# Reading an antibody interface, replacement by replacement

The target is an HMA domain-containing protein from Pseudomonadota.

Target sequence: MQLSVDDMTCQHCARAITEAVREADPAASVIVDVGAQCVTVAADVSSGVIVTTISDAGYTAVIRAG

Starting antibody Fv, numbered sequentially along each chain: VH: EVKLVESGGGLVQPGGSLKLSCAASGITFSSYLMSWVRQTPEKRLEWVAYISKRGSDQYYPDTVKGRFTISRDNAKNSLYLQMSSLRSEDTAMYYCARIQRFGPSSYLMDVWGAGTTVTVSS VL: DIQMTQSPSSLSASLGGKVTITCKASQDIGKHLAWYQHKPGKGPRLLIQYANTLQPDIPSRFTGSGSGRDYSFSISNLEPEDIAIYYCLQAKSDYTFGGGTQLEIK

All structures and effects on binding here are computed predictions, not measurements.

## Step 1

The backbone of VL A91 hydrogen-bonds to target H12. What does adding a hydroxyl with A91S do?

Prediction: The ranking hardly moves, and the starting design remains the incumbent. Serine makes the same bond, which plausibly owes little to the side chain.

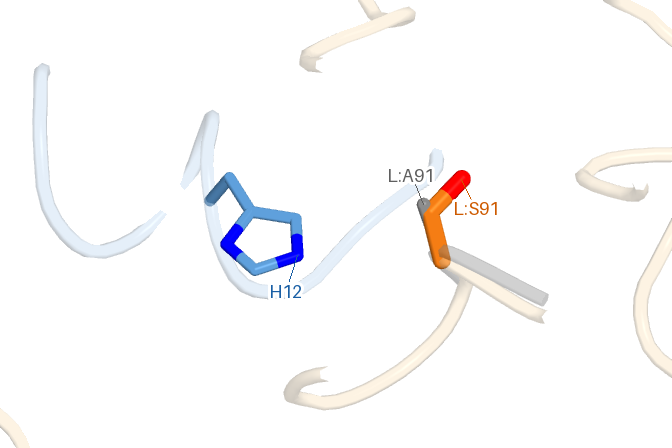
VL A91S beside target H12, with the old side chain gray, the new one orange and the target blue. Only one of the repeated predictions is pictured each time, with dashes for its possible hydrogen bonds; the description keeps to bonds found in a majority of the models.

## Step 2

VH R101 bonds to the target's A57 and G58 backbone and rests against G58 and Y59. VH Y107 lies against target H12 and C13 and bonds to Y59. How does R101L/Y107Q fare?

Prediction: It scores far below the incumbent, with no reliable placement on the target. Losing arginine's hydrogen bonds, tyrosine's ring or both could be responsible.

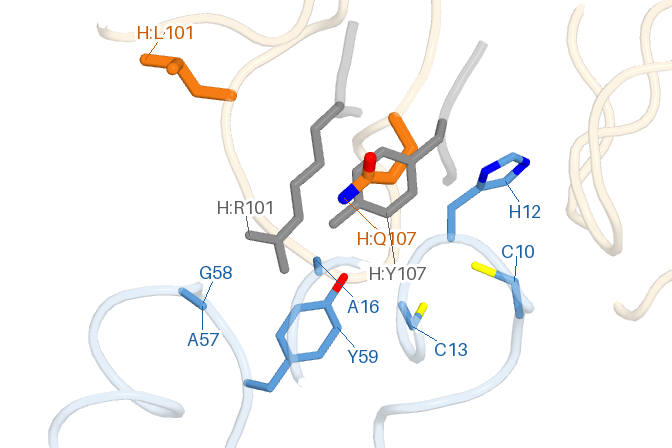
VH R101L/Y107Q with target C10, H12, C13, A16 and A57 to Y59.

## Step 3

VH S52 grazes target E19, VH Y59 bonds to E19 and leans on R15, and VH S105 bonds to target D7 and T9. What follows from S52T/Y59H/S105G?

Prediction: The design ranks far lower. Its pose is too uncertain to read contacts from, and no single replacement can be blamed.

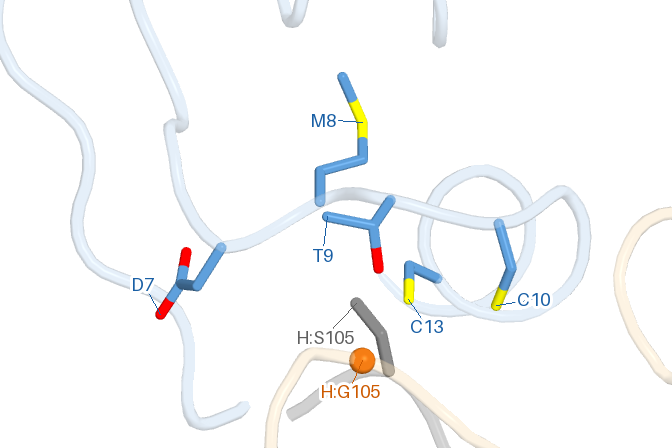
VH S105G with target D7 to C10 and C13.

## Step 4

VH Y50 bonds to target H12 and R15, VH R54 forms a salt bridge with target E23, and VL Y95 sits against H12. What about VH Y50E/R54T with VL Y95M?

Prediction: This scores far below the incumbent. VH E50 and D57 gain salt bridges to target R15 and R22 respectively, and VL M95 still meets H12. VH T54's backbone bonds to target E19, but the E23 bridge and VH Y59's bond to E19 vanish, perhaps outweighing the gains.

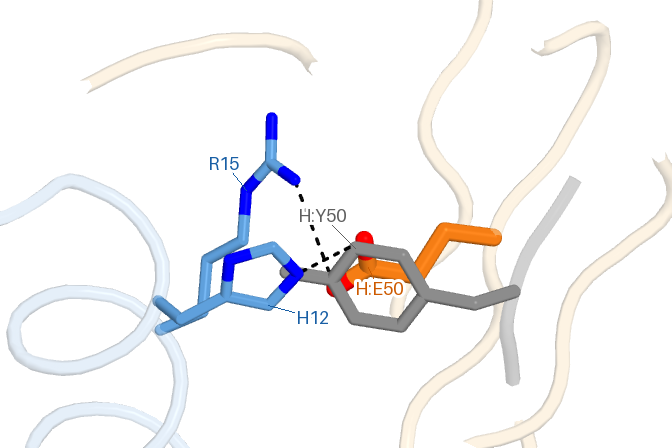
VH Y50E with target H12 and R15.

## Step 5

Suppose VH Y50E, facing target H12 and R15, comes with VH Y107W, enlarging the ring beside target H12, C13 and Y59. Where does the pair land?

Prediction: It ranks lower. Glutamate again pairs with R15, while tryptophan trades C13 for target A16. VL A91 and D94 lose their backbone bonds to H12, suggesting a disturbed fit around that histidine.

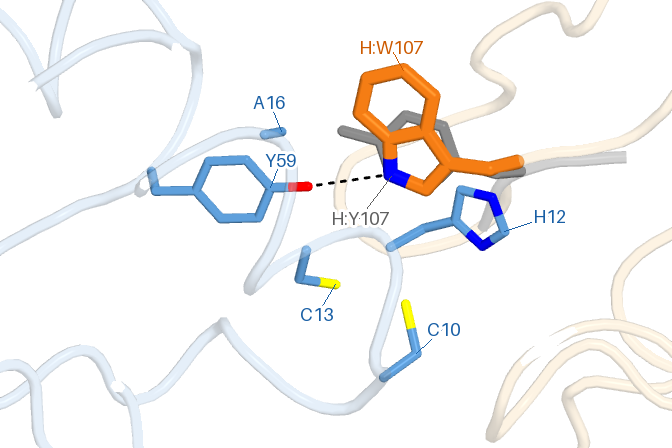
VH Y107W with target C10, H12, C13, A16 and Y59.

## Step 6

VH S56 has no lasting contact with the target. Does S56H matter?

Prediction: It scores above the incumbent and takes its place. Histidine only brushes target E23, so its longer polar side chain may help, but the contacts explain little.

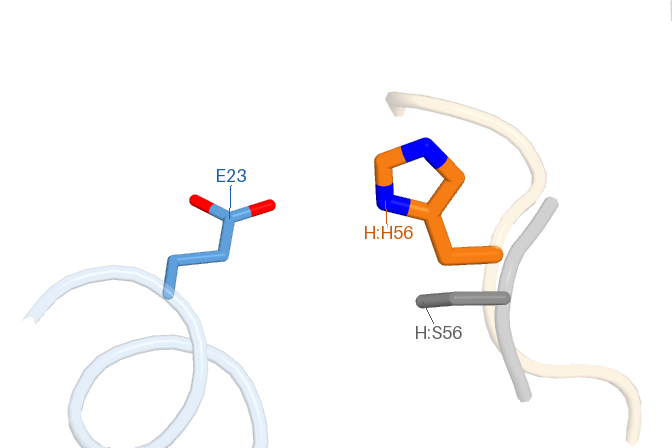
VH S56H with target E23.

## Step 7

VL A91 now grazes target C10 and H12, while VL K92 bonds to the backbone of target T9 and Q11. What does A91S/K92L bring?

Prediction: It ranks about level and is not kept. Serine's backbone bonds to H12, and leucine keeps the Q11 bond and settles against C10. The lost T9 bond, and lost packing by VH P104 and VL H32, may offset this.

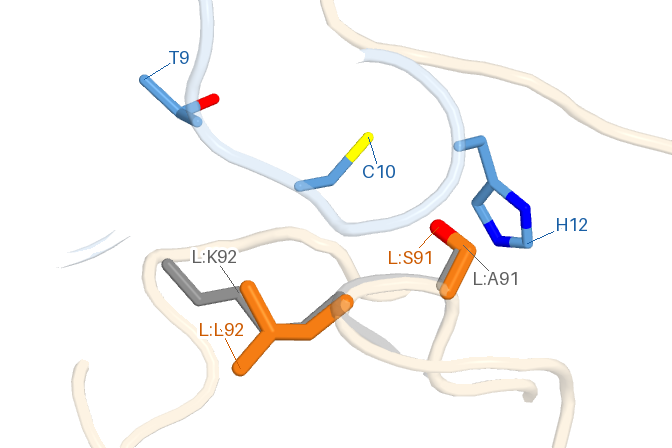
VL A91S/K92L with target T9, C10 and H12.

## Step 8

VH P104 rests on target D7 and Y59, and VH Y107 spans target H12, C13 and Y59. How does P104M/Y107S compare?

Prediction: It ranks far lower. Methionine retains only D7, serine scarcely reaches H12, and VH S105 loses its bonds to target D7 and T9. Removing the ring may unsettle the loop, though this pair cannot show that alone.

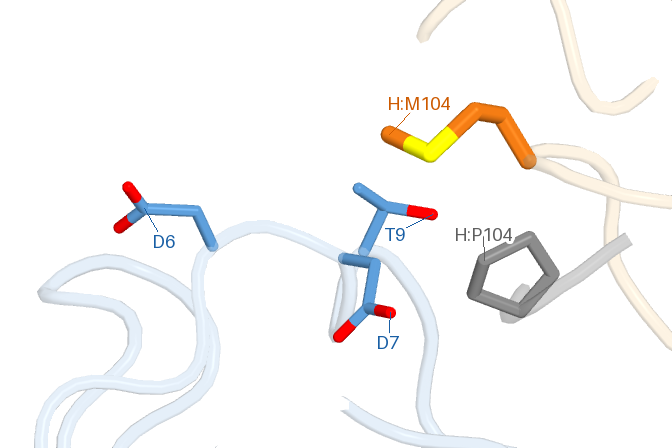
VH P104M with target D6, D7 and T9, the old binder overlaid on the new pose.

## Step 9

VH P104G removes the proline beside target D7 and Y59, and VL K92L replaces the lysine at target T9 and Q11. What is their joint effect?

Prediction: There is little change, so the incumbent stays. Glycine makes no persistent contact, leucine meets target C10, and neighboring bonds to T9 and Q11 lapse. Proline's packing appears dispensable.

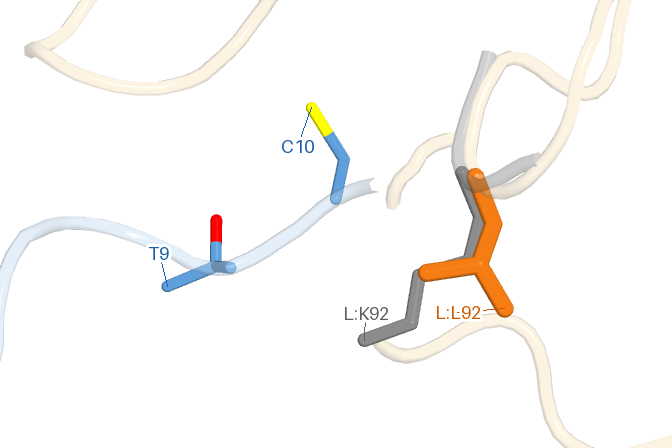
VL K92L with target T9 and C10.

## Step 10

VL Y95 lies against target H12. What happens when it loses its hydroxyl alongside the replacements of step 7, giving A91S/K92L/Y95F?

Prediction: The trio ranks higher and becomes the incumbent. VL S91 and L92 behave as before, F95 stays against H12, and VH Y107 gains target C10, although VH R101 and P104 shed some contacts. Since the pair alone is neutral, Y95F makes the difference in this setting, perhaps because a plain ring fits better beside H12.

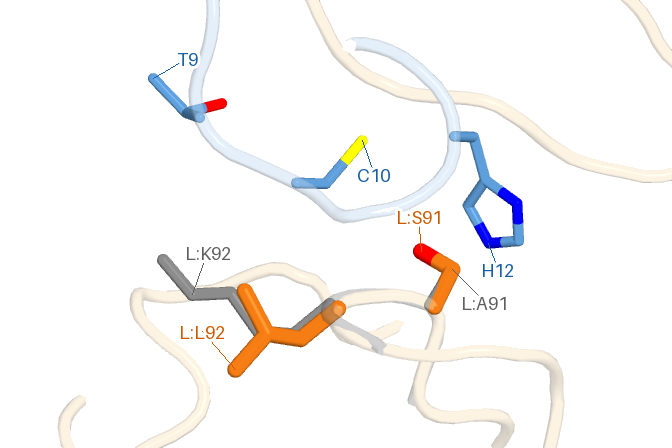
VL A91S/K92L with target T9, C10 and H12.

## Step 11

VH Y107 now covers target C10, H12 and C13 and bonds to Y59, while VL S91's backbone bonds to H12. What comes of VH Y107M with VL S91T?

Prediction: The pair scores far below the incumbent. Methionine holds only H12, and threonine loses the backbone bond. A flexible chain probably cannot stand in for tyrosine, and threonine's branch may crowd the site.

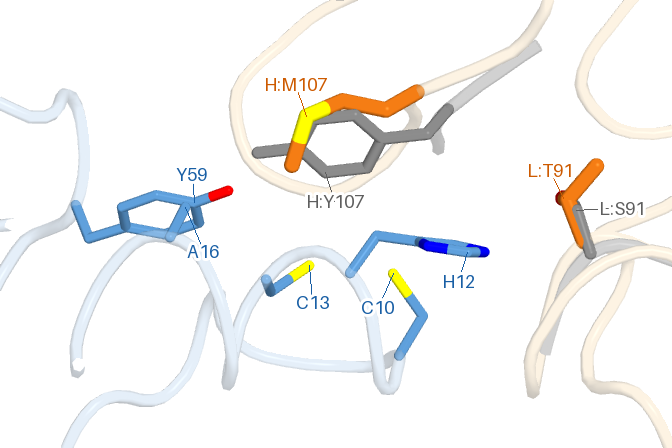
VH Y107M and VL S91T with target C10, H12, C13, A16 and Y59.

## Step 12

VH R101 holds target G58 and Y59, VH P104 skims target D7 and Y59, and VH S105 bonds to target T9. Where does R101P/P104R/S105G rank?

Prediction: Far lower. Proline loses hold of the target and glycine makes only glancing contacts, though the new arginine's backbone bonds to T9. Moving a proline and adding a glycine may also reshape the loop.

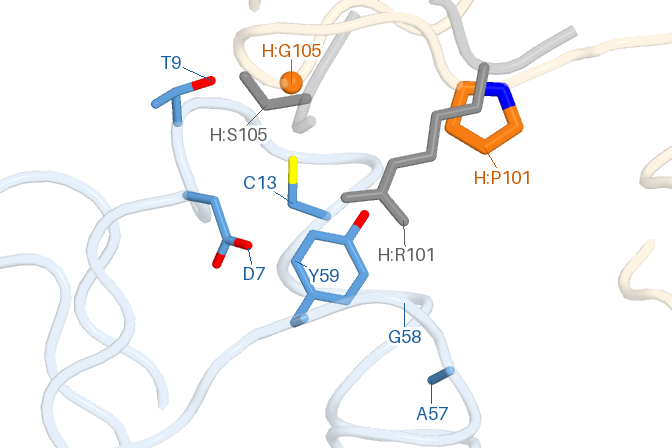
VH R101P/S105G with target D7, T9, C13 and A57 to Y59.

## Step 13

VH D57 sits against the similarly charged target E19, and VH S105 bonds to target T9. What would you expect from D57P/S105D?

Prediction: It scores below the incumbent. Proline touches E19 without the repulsion, and aspartate bonds to target T9 and C10 and meets C13, so the contacts do not explain the drop. Burying a charge or straining a loop might.

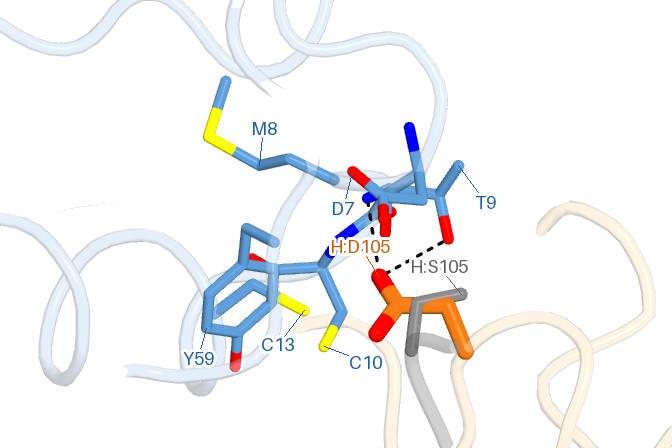
VH S105D with target D7 to C10, C13 and Y59.

## Step 14

VH Y59 lies across target R15 and E19 and bonds to the latter. How does Y59H do alone?

Prediction: It ranks lower. Histidine bonds to both residues but no longer packs against E19, suggesting that the larger ring is worth more than an added hydrogen bond.

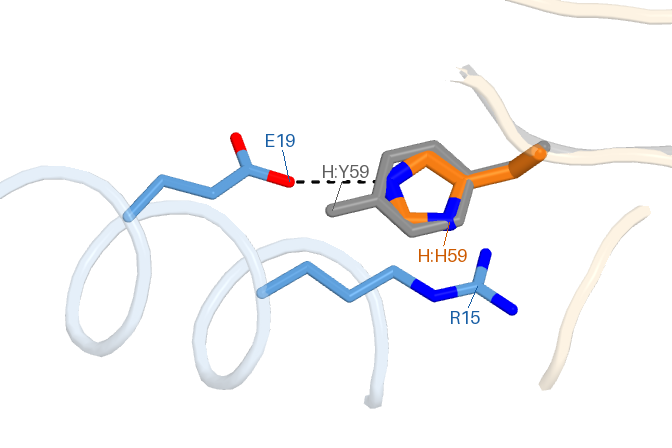
VH Y59H with target R15 and E19.

## Step 15

VL H32 presses on target T9 and bonds to its backbone and side chain. What does H32L change?

Prediction: The design scores about even with the incumbent and is set aside. Leucine merely skims T9 and C10, so histidine's bonds seem to contribute little overall.

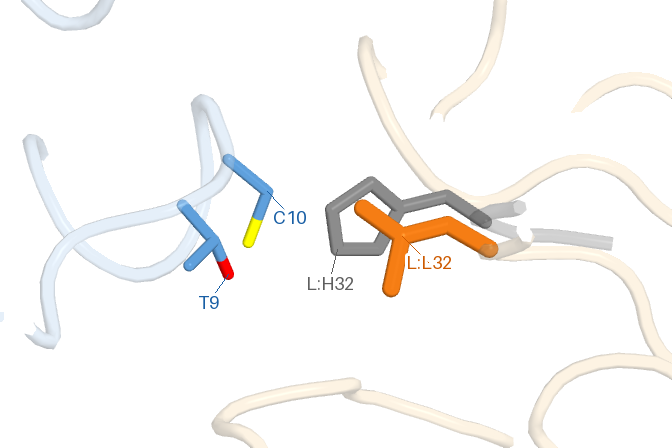
VL H32L with target T9 and C10.

## Step 16

VH R54 forms a salt bridge with target E23, while VH P104 lightly touches target D7 and Y59. How does R54N/P104G turn out?

Prediction: It scores above the incumbent and is adopted. Asparagine hydrogen-bonds to E23, and glycine's backbone bonds to target T9, possibly through added flexibility. Neither replacement is tested alone, so the credit goes to the pair.

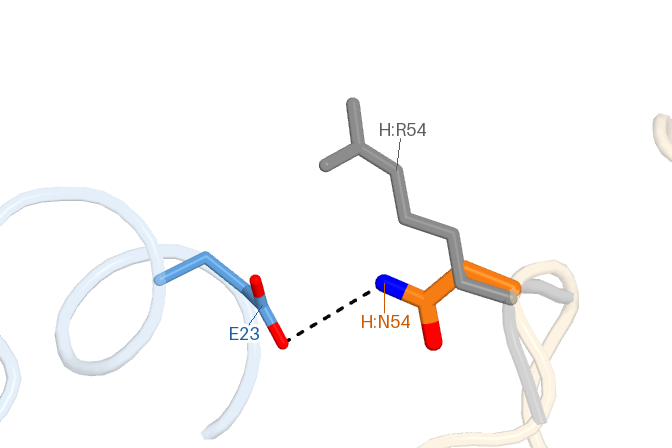
VH R54N with target E23.

## What this target wants

The best design comes from step 16, carries VH R54N/S56H/P104G and VL A91S/K92L/Y95F, and ranks far above the start with a confidently predicted interface.

Final sequence: VH: EVKLVESGGGLVQPGGSLKLSCAASGITFSSYLMSWVRQTPEKRLEWVAYISKNGHDQYYPDTVKGRFTISRDNAKNSLYLQMSSLRSEDTAMYYCARIQRFGGSSYLMDVWGAGTTVTVSS VL: DIQMTQSPSSLSASLGGKVTITCKASQDIGKHLAWYQHKPGKGPRLLIQYANTLQPDIPSRFTGSGSGRDYSFSISNLEPEDIAIYYCLQSLSDFTFGGGTQLEIK

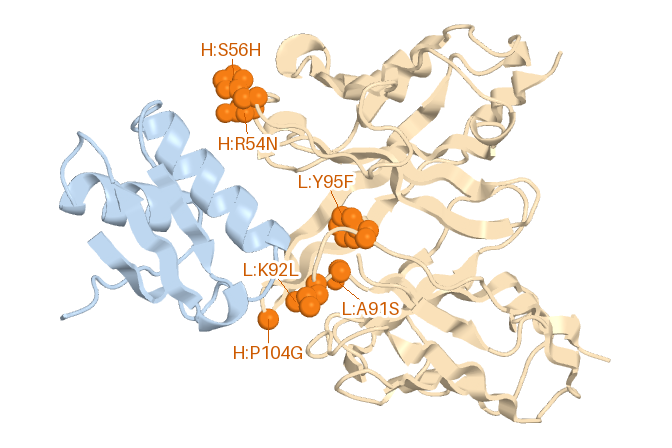
The final complex, with the target pale blue, the binder pale orange and side chains that differ from the start as orange spheres.

The predictions favor aromatic rings around target H12: tyrosines at VH 50 and 107 and phenylalanine at VL 95. Every design replacing either tyrosine ranks lower, though always with other replacements present. Nearby, they favor a small residue at VL 91 and accept leucine at VL 92 against target C10. These positions and VL D94 offer backbone bonds to target Q11 or H12, and D94 also pairs with R15.

Along the target's helix, the preference is for tyrosine at VH 59 across R15 and E19, and for hydrogen-bonding asparagine and histidine at VH 54 and 56 facing E23. At the target's loops, the favored design keeps VH R101 against G58 and Y59, with small VH G104 and S105 beside T9 and D7. VL 32 appears more tolerant.

The predictions discourage shrinking VH Y59 to histidine, and combinations that remove VH R101, Y107 or S105 or put glutamate at VH 50. New salt bridges and hydrogen bonds do not by themselves improve predicted binding, especially when they cost aromatic packing.